Substitutions in an antibody Fv modelled against a Deinococcus response regulator

An aspartate at the end of a helix, just ahead of a short glycine-containing loop, marks the site considered here on a response regulator transcription factor from Deinococcus. Beside it lies a helical surface bearing alanine, valine and leucine side chains. The binder is an antibody Fv. Every structure and every effect on binding described here is computed by a predictive model, and none is measured.

Target sequence: MDGIQTAAEVKRGWPGSGIRVPHATSPLTPRETEVLRLIADGQGNREIAEQLGMSVSTVKLHVQDILVKLRAADRTQAAVQALRRGLL

Starting Fv: VH: EVQLVESGGGLVQPGGSLRLSCAASGFTISDYFMHWVRQAPGKGLEWVARIRTDTGTTRYADSVKGRFTISADTSKNTAYLQMNSLRAEDTAVYYCAKGGRSILLGGLDVWGQGTLVTVSS VL: DIQMTQSPSSLSASVGDRVTITCRASQDLDASGVNLLAWYQQKPGKAPKLLIYWADELESGVPSRFSGSGSGTDFTLTISSLQPEDFATYYCQQFRSSTWTFGQGTKVEIK

Computed backbone of the complex, before any changes:
């Protein structure tokens, strides 16, 4: 009943009924995964900082590390890549 | 059967307030983004707002920011749009729509029938 | 905001015609090989209906005469053989940025 997926989720091979529970070994730390999940939800750095109890500066550093690890040019590319790979 | 049903539209004077409801059935809104999209008579579609219903994270179009509030009550499987300080240019049919689990996972795949809001003195 | 511009604003066509609608974004919609653009159909008095997502993926239940193409900033919706039920206004929509925007619409009328 719950977990109705969009056609997009099904067609592009997104994992399972939920994109938030990856099984694959991830190059991201647990904290980086939390940050990137919130990016994929459309949050900006201030909102991420508030939700995770960290400074905006710390969020920016996490985002930079994520971009390096995933070889992504920006946070949206990182989020799309992570969703496609089941990292989130 | 997946459905969205809007209600709460009507006639209101400029400066007034109105609250729209969007009752969902056939799926659990807590798993998805819920959106409002409006359409002025004879005009195109304008995205208004979205909410991630489990976290409460919101976004608004600039045209409504500070005046409209999107919210959700997951226990009632219903999304809301509180509209304050209404203006004539807010006159439109208001649709609620279901997005994916992420704002990056496609468009709006389920829409309600719409509810008309008329702002006129 | 990312501006979305459709062309033409309206067109007249006959049943059986190939119809092409274009959409241009003011910014690149690509993200890691996926173009974050959707197409919708809206018939008079009805809610919009999702046709195409990720620029070229057909939504379930949508007839195969509809197809999407393009990348980056330039996108096309094609109806390979127009049917009477395809009278509608068509909208493109970007979801690349946190604030979503629609094109102004393209009205398809029968000759």
């Amino acid at each position: 009943m719950d977990g109705i997926q969009t056609a997009a989720e099904v067609k592009r091979g997104w994992p399972g009924s939920g994109i938030r529970v990856p099984h694959a070994t991830s190059p991201l730390t647990p904290r980086e995964t939390e940050v990137l999940r919130l990016i994929a939800d459309g949050q900006g750095n201030r909102e991420i900082a508030e939700q995770l109890g960290m400074s905006v500066s710390t969020v920016k550093l996490h985002v930079q590390d994520i971009l390096v690890k995933l070889r992504a040019a920006d946070r949206t590319q990182a989020a799309v890549q992570a969703l496609r790979r089941g990292l989130l | 059967e997946v459905q969205l049903v809007e209600s709460g539209g009507g006639l209101v004077q400029p400066g007034g307030s109105l609250r729209l409801s969007c009752a969902a059935s056939g799926f659990t809104i807590s798993d998805y983004f819920m959106h409002w999209v409006r359409q002025a008579p004879g005009k195109g579609l304008e995205w208004v707002a979205r909410i991630r219903t489990d976290t409460g994270t919101t976004r608004y179009a600039d045209s409504v920011k500070g005046r409209f509030t999107i919210s959700a009550d997951t226990s009632k499987n219903t999304a809301y749009l509180q509209m304050n300080s209404l203006r004539a240019e807010d006159t439109a049919v208001y649709y609620c729509a279901k997005g994916g689990r992420s704002i990056l996972l496609g468009g709006l795949d389920v829409w309600g029938q719409g509810t008309l809001v008329t702002v006129s003195s | 905001d990312i501006q979305m511009t459709q062309s033409p604003s309206s067109l007249s066509a006959s049943v059986g015609d190939r119809v092409t609608i274009t959409c241009r974004a003011s910014q690149d919609l690509d993200a890691s090989g996926v173009n974050l653009l959707a197409w919708y159909q809206q018939k008079p008095g009805k809610a919009p209906k999702l046709l195409i997502y990720w620029a070229d993926e057909l939504e379930s239940g949508v007839p195969s005469r509809f197809s999407g193409s393009g990348s980056g900033t330039d996108f096309t919706l094609t109806i390979s053989s127009l049917q009477p039920e395809d009278f509608a206004t068509y909208y493109c929509q970007q979801f690349r940025s946190s604030t979503w925007t629609f094109g102004q619409g393209t009205k398809v009328e029968i000759k």

Binder residues carry the prefix VH or VL, and residues without a prefix belong to the target. Numbering is sequential along each chain and follows no antibody scheme. At the start, CDR-H3 and CDR-L1 meet around V80, while CDR-H1 and CDR-H2 face the stretch from D41 to E47. Each design is made from, and compared with, the parent sequence, meaning the best one so far.

Design 1 is VH G99V + VH L104E + VL S98L. Of the original residues, only VH L104 in CDR-H3 has steady contacts, resting against A79, V80 and L83. Predicted binding is weaker, and the Fv cannot be placed with confidence. Burying a carboxylate against nonpolar side chains is a likely cost, although the three substitutions are not separated.

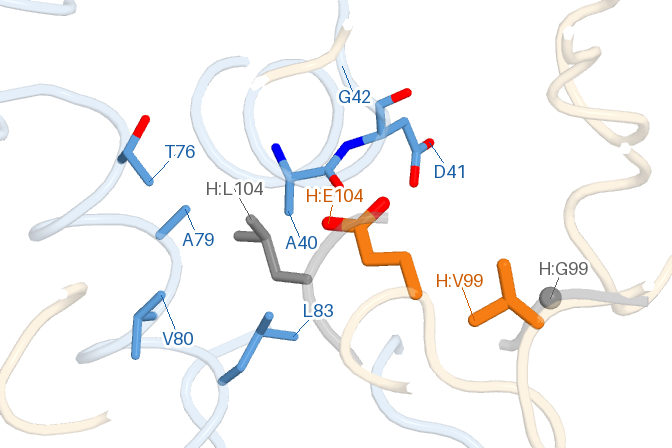
VH L104E + VH G99V overlaid on the parent pose near A40, A79, V80 and L83, with old side chains gray, new ones orange and target residues blue. The close-ups each come from a single predicted structure, whose polar contacts are dashed; the description keeps to bonds found in a majority of the models.

Design 2 makes the single substitution VL S32L in CDR-L1, where the serine hydrogen-bonds to the Q77 backbone and touches V80. It underperforms in silico and yields no reliable pose. Leucine has no hydroxyl to keep that bond, and its bulk may fit poorly against the helix.

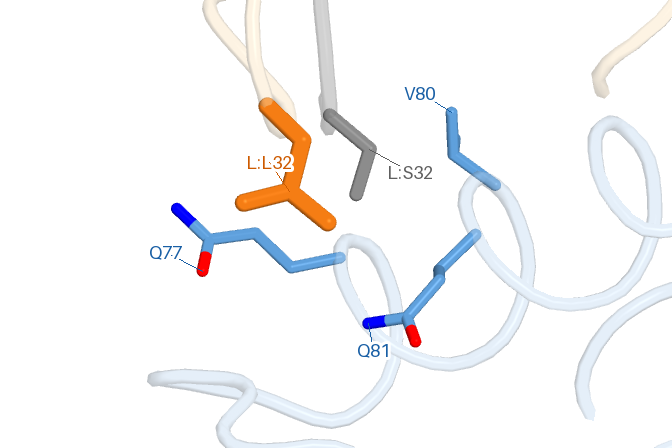
VL S32L beside Q77, V80 and Q81.

In design 3, VH R50Y replaces a CDR-H2 arginine that only grazes G42. Predicted binding is essentially unchanged, and the parent sequence is retained. The tyrosine also just brushes G42, while a shift in pose removes some packing on Q43, G42 and A7. The position seems too peripheral for either side chain to matter much.

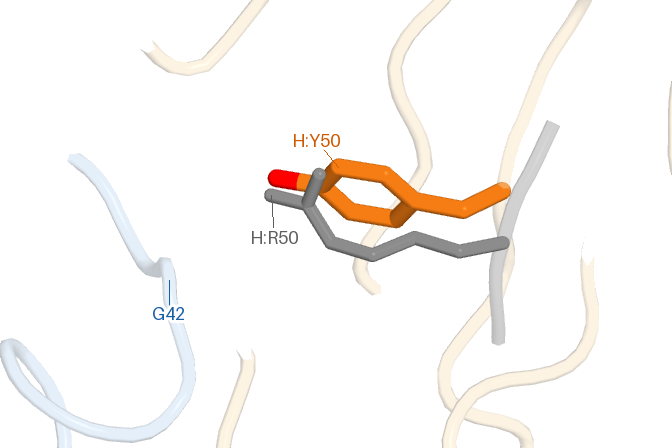
VH R50Y near G42.

Design 4 combines VH L104F + VL V34K. The leucine sits on A79, V80 and L83, and the CDR-L1 valine on V80 and R84. This design outperforms in silico and becomes the parent sequence. The phenylalanine keeps the leucine's partners and adds A40 and T76, suggesting that the ring fills this largely nonpolar patch more fully. The lysine still lies against V80 and R84, despite sharing the arginine's charge. The pose shifts, giving VH R52 a salt bridge with D41 and bringing VH L105 onto L83. Neither substitution is tested alone, so the gain belongs to the pair.

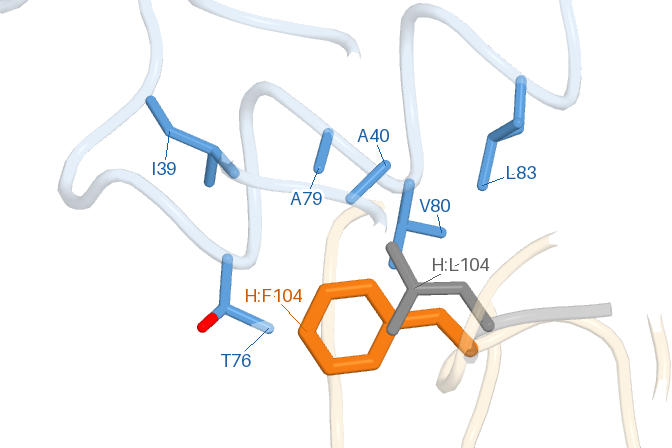
VH L104F among I39, A40, T76, A79, V80 and L83.

Design 5 carries VH S102H + VL G33S. The CDR-H3 serine hydrogen-bonds to the A40 backbone and contacts A40 and L83, whereas the CDR-L1 glycine scarcely reaches R84. The result is weaker predicted binding. The histidine keeps only L83, and the new VL serine stays marginal. Loss of the short hydrogen bond partner for A40 is the most plausible explanation.

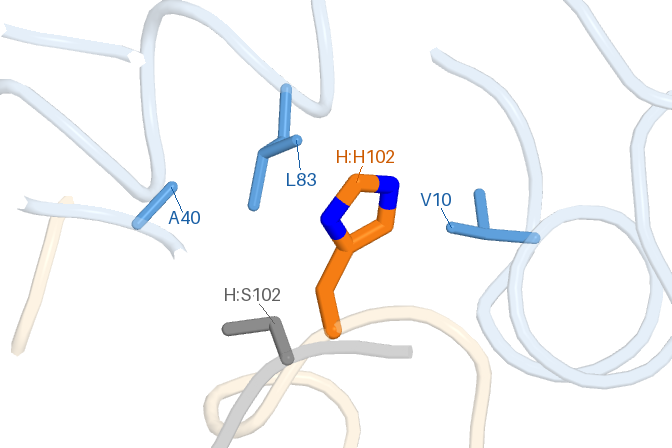
VH S102H with V10, A40 and L83.

Design 6, VH F33L + VL A31V + VL Y53H, alters three packing residues. The CDR-H1 phenylalanine lies on D41, the CDR-L1 alanine on Q77 and V80, and the framework tyrosine on K11. Predicted binding is much weaker, with no dependable model of the complex. Shrinking two aromatic residues or crowding the alanine's place against the helix could each be responsible.

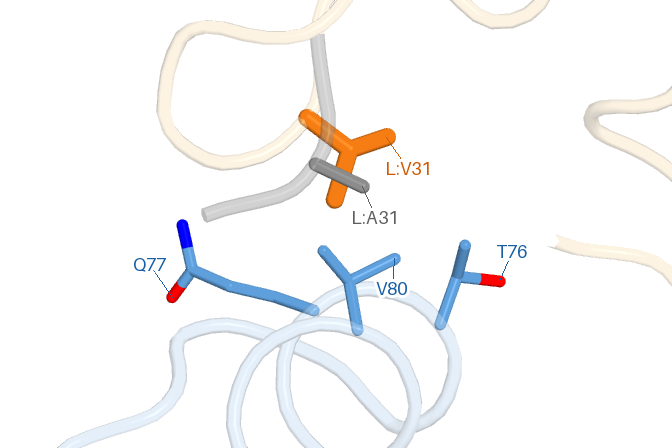
VL A31V facing T76, Q77 and V80.

Design 7 introduces VH F33Y + VH T57Q + VH D109W. In the parent sequence the phenylalanine touches D41, the CDR-H2 threonine touches Q43, and the CDR-H3 aspartate forms a salt bridge with R12. The design underperforms by a wide margin in silico, and its pose is uncertain. Tryptophan cannot replace the charge pair, which may account for part of the loss.

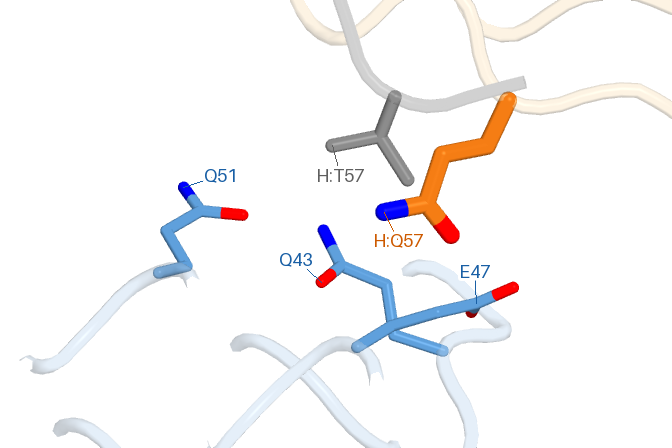
VH T57Q near Q43, E47 and Q51.

In design 8, the substitutions are VH R52P + VH G100T + VH L105M. The CDR-H2 arginine pairs with D41, the CDR-H3 glycine skims R12, and the leucine contacts L83. Predicted binding is far weaker, and no trustworthy pose emerges. Proline removes the charge facing D41, and both adding a proline and replacing a glycine could distort the loops.

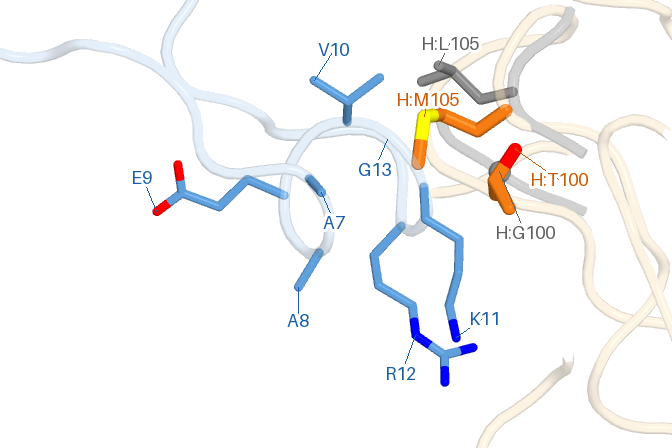
VH L105M + VH G100T overlaid on the parent pose beside target residues A7 to G13.

Design 9 pairs VH F33Y + VL E59Q, changing the ring on D41 and a CDR-L2 glutamate that forms salt bridges with K11 and R12. In silico, it underperforms. In a shifted pose, the tyrosine stays on D41 and adds a hydrogen bond to its backbone, but the glutamine makes no lasting contact. The lost charge pairs probably outweigh the new bond.

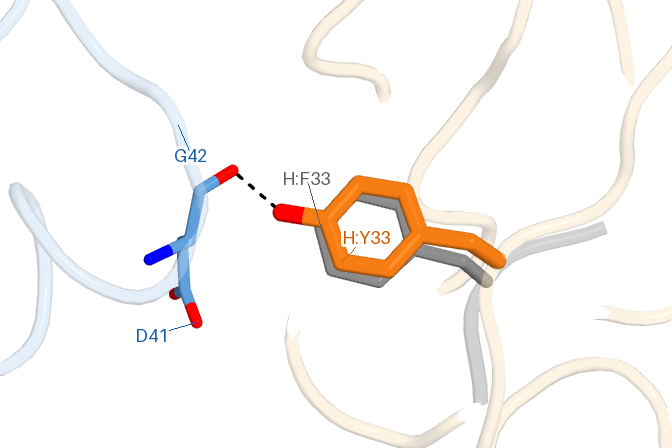
VH F33Y next to D41 and G42.

Design 10 is VH T57Q + VH S102F + VL E59Q. The threonine contacts Q43, the serine holds the A40 backbone and touches L83, and the glutamate pairs with K11 and R12. Much weaker predicted binding follows, without a credible placement of the Fv. Each position has appeared in an earlier underperforming combination, and losing the hydrogen bond and the salt bridges together may compound the cost.

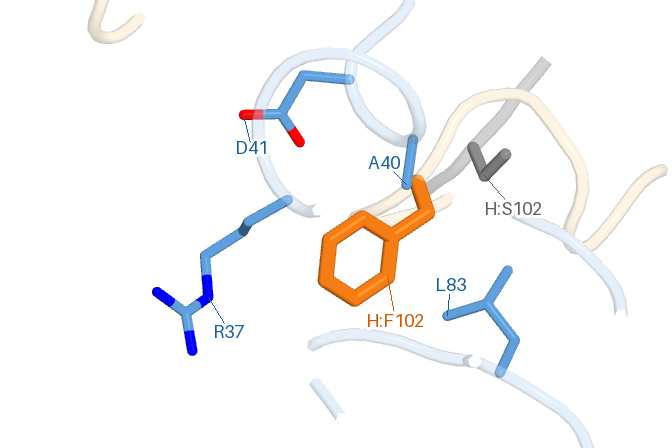
VH S102F with R37, A40, D41 and L83.

Design 11 makes VH R59Y + VH I103H. The CDR-H2 arginine bonds to the G42 backbone and pairs with E47. The CDR-H3 isoleucine covers D41 and G42 and shares a main-chain hydrogen bond with A40. The design underperforms heavily in silico, leaving its contacts unresolved. Histidine could in principle keep the main-chain bond, so altered packing or the lost arginine contacts are more direct suspects.

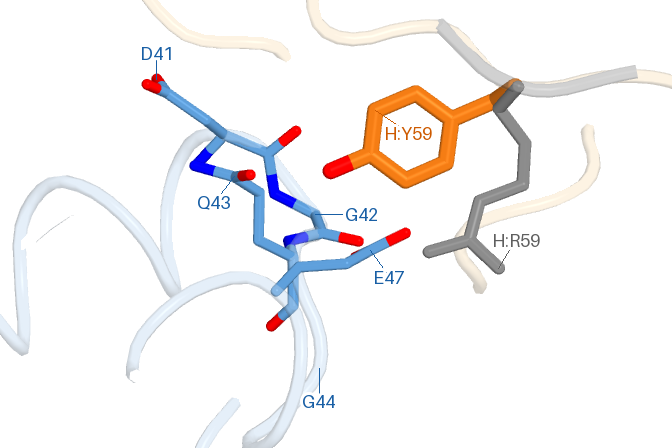
VH R59Y overlaid on the parent pose beside D41, G42, Q43, G44 and E47.

Design 12, VH F33G + VH F104R, replaces the ring on D41 and the ring spanning A40, T76, A79, V80 and L83. Binding is predicted to be far weaker, and the model settles on no clear pose. Glycine leaves no side chain to cover D41, while arginine brings charge to a nonpolar patch. Together with design 1, this suggests that neither charge suits VH position 104, though both designs include other substitutions.

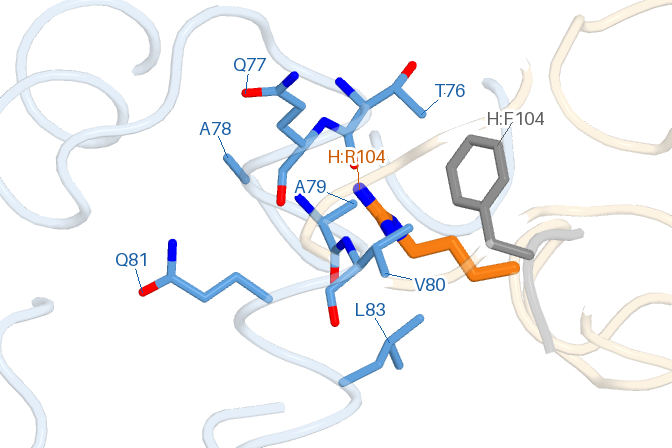
VH F104R overlaid on the parent pose along the helix bearing T76, A79, V80 and L83.

Design 13 contains only VH R52I, at the arginine that lies against D41 and forms a salt bridge with it. Predicted binding is much weaker, and no reliable complex is obtained. Here the loss can be assigned to one position. The likely reason is that a short, branched hydrocarbon cannot complement the D41 carboxylate, which also fits design 8.

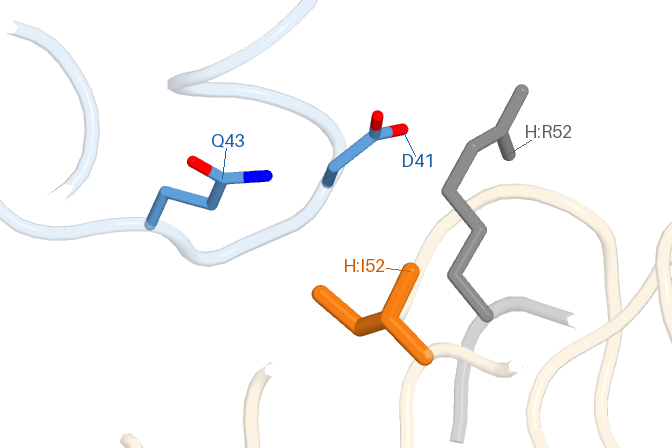
VH R52I near D41 and Q43.

Design 14 combines VH D109L + VL S98M. The aspartate pairs with R12, and the CDR-L3 serine makes only glancing contact with G42. This combination underperforms in silico. The pose moves, with the leucine meeting E9, the methionine settling on G42, and VH K98 gaining a salt bridge with E9. These gains apparently fail to offset losing the R12 pair, along with the packing of VH I103 on D41 and VH L105 on L83.

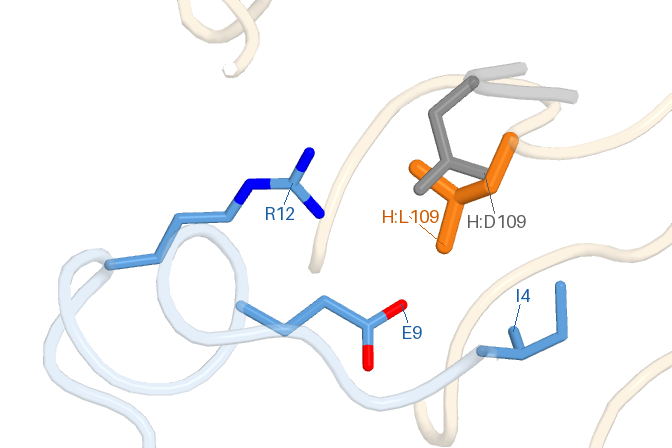
VH D109L with I4, E9 and R12.

Design 15 carries VL S32K + VL E59Q. The serine bonds to the Q77 backbone, touches Q81 and bonds through its own backbone to R84, while the glutamate pairs with K11 and R12. Predicted binding is weaker. The lysine reaches the R71 backbone, contacts A72, Q77 and Q81, and keeps the R84 bond, but the Q77 bond and the glutamate's salt bridges disappear. The shifted pose also separates VH R59 from E47 and costs VH I103 its A40 bond and D41 packing. The added reach seems not to repay these losses.

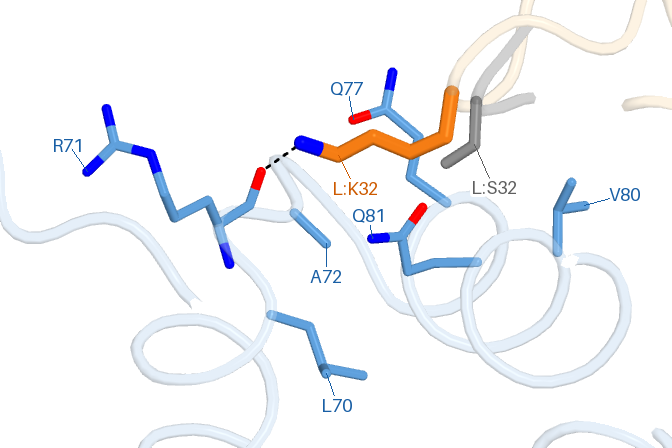
VL S32K near R71, A72, Q77 and Q81.

In design 16, VH T58I changes a CDR-H2 threonine with no steady target contact. Predicted binding is stronger, and this design becomes the parent sequence. The isoleucine does not engage the target either. Nearby, VH T55 now touches L38 and D41 and hydrogen-bonds to D41, while VH R52 loses its packing on D41 but keeps the salt bridge. Direct contacts do not explain the gain, which may reflect a change in how the loop sits.

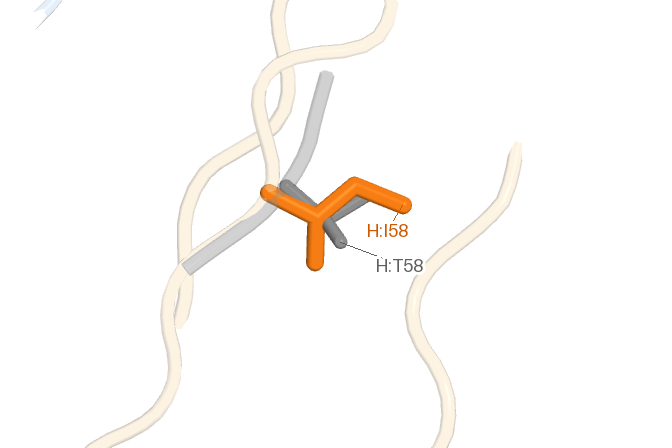
VH T58I, with no target residue close enough to be drawn.

Design 17 is VH M34I + VH L105I + VL S98R. In the current parent sequence the leucine contacts V10 and L83, while the CDR-H1 methionine and the serine have no steady partners. The design outperforms in silico, and all three substitutions are kept. VH I105 lies on V10 and K11, VL R98 rests on G42 and hydrogen-bonds to its backbone, and VH I34 remains without a partner. VH R59 loses its bonds to G42 and E47, so the new arginine may be taking over at this loop. The individual contributions are unknown.

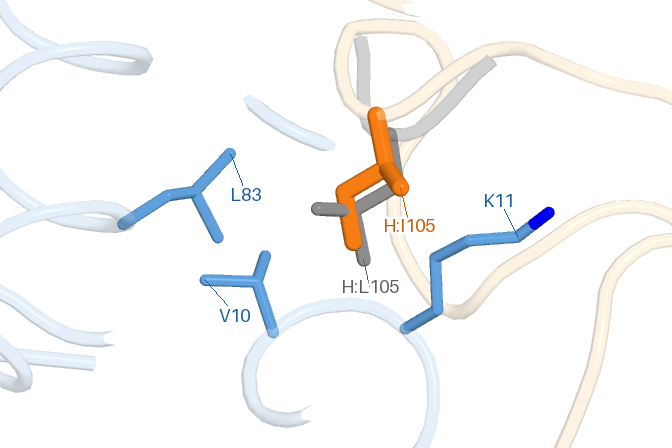
VH L105I beside V10, K11 and L83.

The best design overall is design 17, which differs from the start by VH M34I + VH T58I + VH L104F + VH L105I + VL V34K + VL S98R. Its predicted binding is far stronger than that of the starting Fv, and its interface is modelled with moderate confidence.

Final Fv: VH: EVQLVESGGGLVQPGGSLRLSCAASGFTISDYFIHWVRQAPGKGLEWVARIRTDTGTIRYADSVKGRFTISADTSKNTAYLQMNSLRAEDTAVYYCAKGGRSIFIGGLDVWGQGTLVTVSS VL: DIQMTQSPSSLSASVGDRVTITCRASQDLDASGKNLLAWYQQKPGKAPKLLIYWADELESGVPSRFSGSGSGTDFTLTISSLQPEDFATYYCQQFRSRTWTFGQGTKVEIK

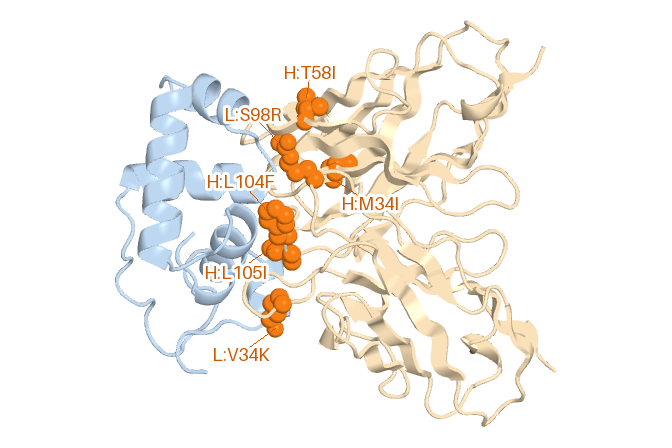
The whole final complex, with the target pale blue, the binder pale orange and side chains that differ from the start shown as orange spheres.

The predictions favor a binder that covers the nonpolar patch around V80 and supplies polar partners to the segment from A40 to Q43. The patch takes a large hydrophobic side chain at VH position 104, phenylalanine in the best design, with VL A31 and VL L36 also against V80. D41 calls for a positive partner at VH R52, the clearest single-position result, and is further surrounded by aromatic VH F33 and the hydroxyls of VH T55 and VH T57. Small hydrogen-bonding side chains appear to suit VH S102 and VL S32, which meet the backbone of A40 and Q77. VH I103 and VL R98 cover G42, and VL R96 pairs with D74.

The predictions disfavor replacing VH R52 with isoleucine or VL S32 with leucine. On the less certain evidence of combined substitutions, they also disfavor charge at VH position 104, bulk at VH position 102 and loss of the ring at VH position 33. Designs that neutralize VL E59 or VH D109 likewise underperform in silico, although the salt bridges of these acidic residues to the K11 and R12 region are not among the contacts of the final model.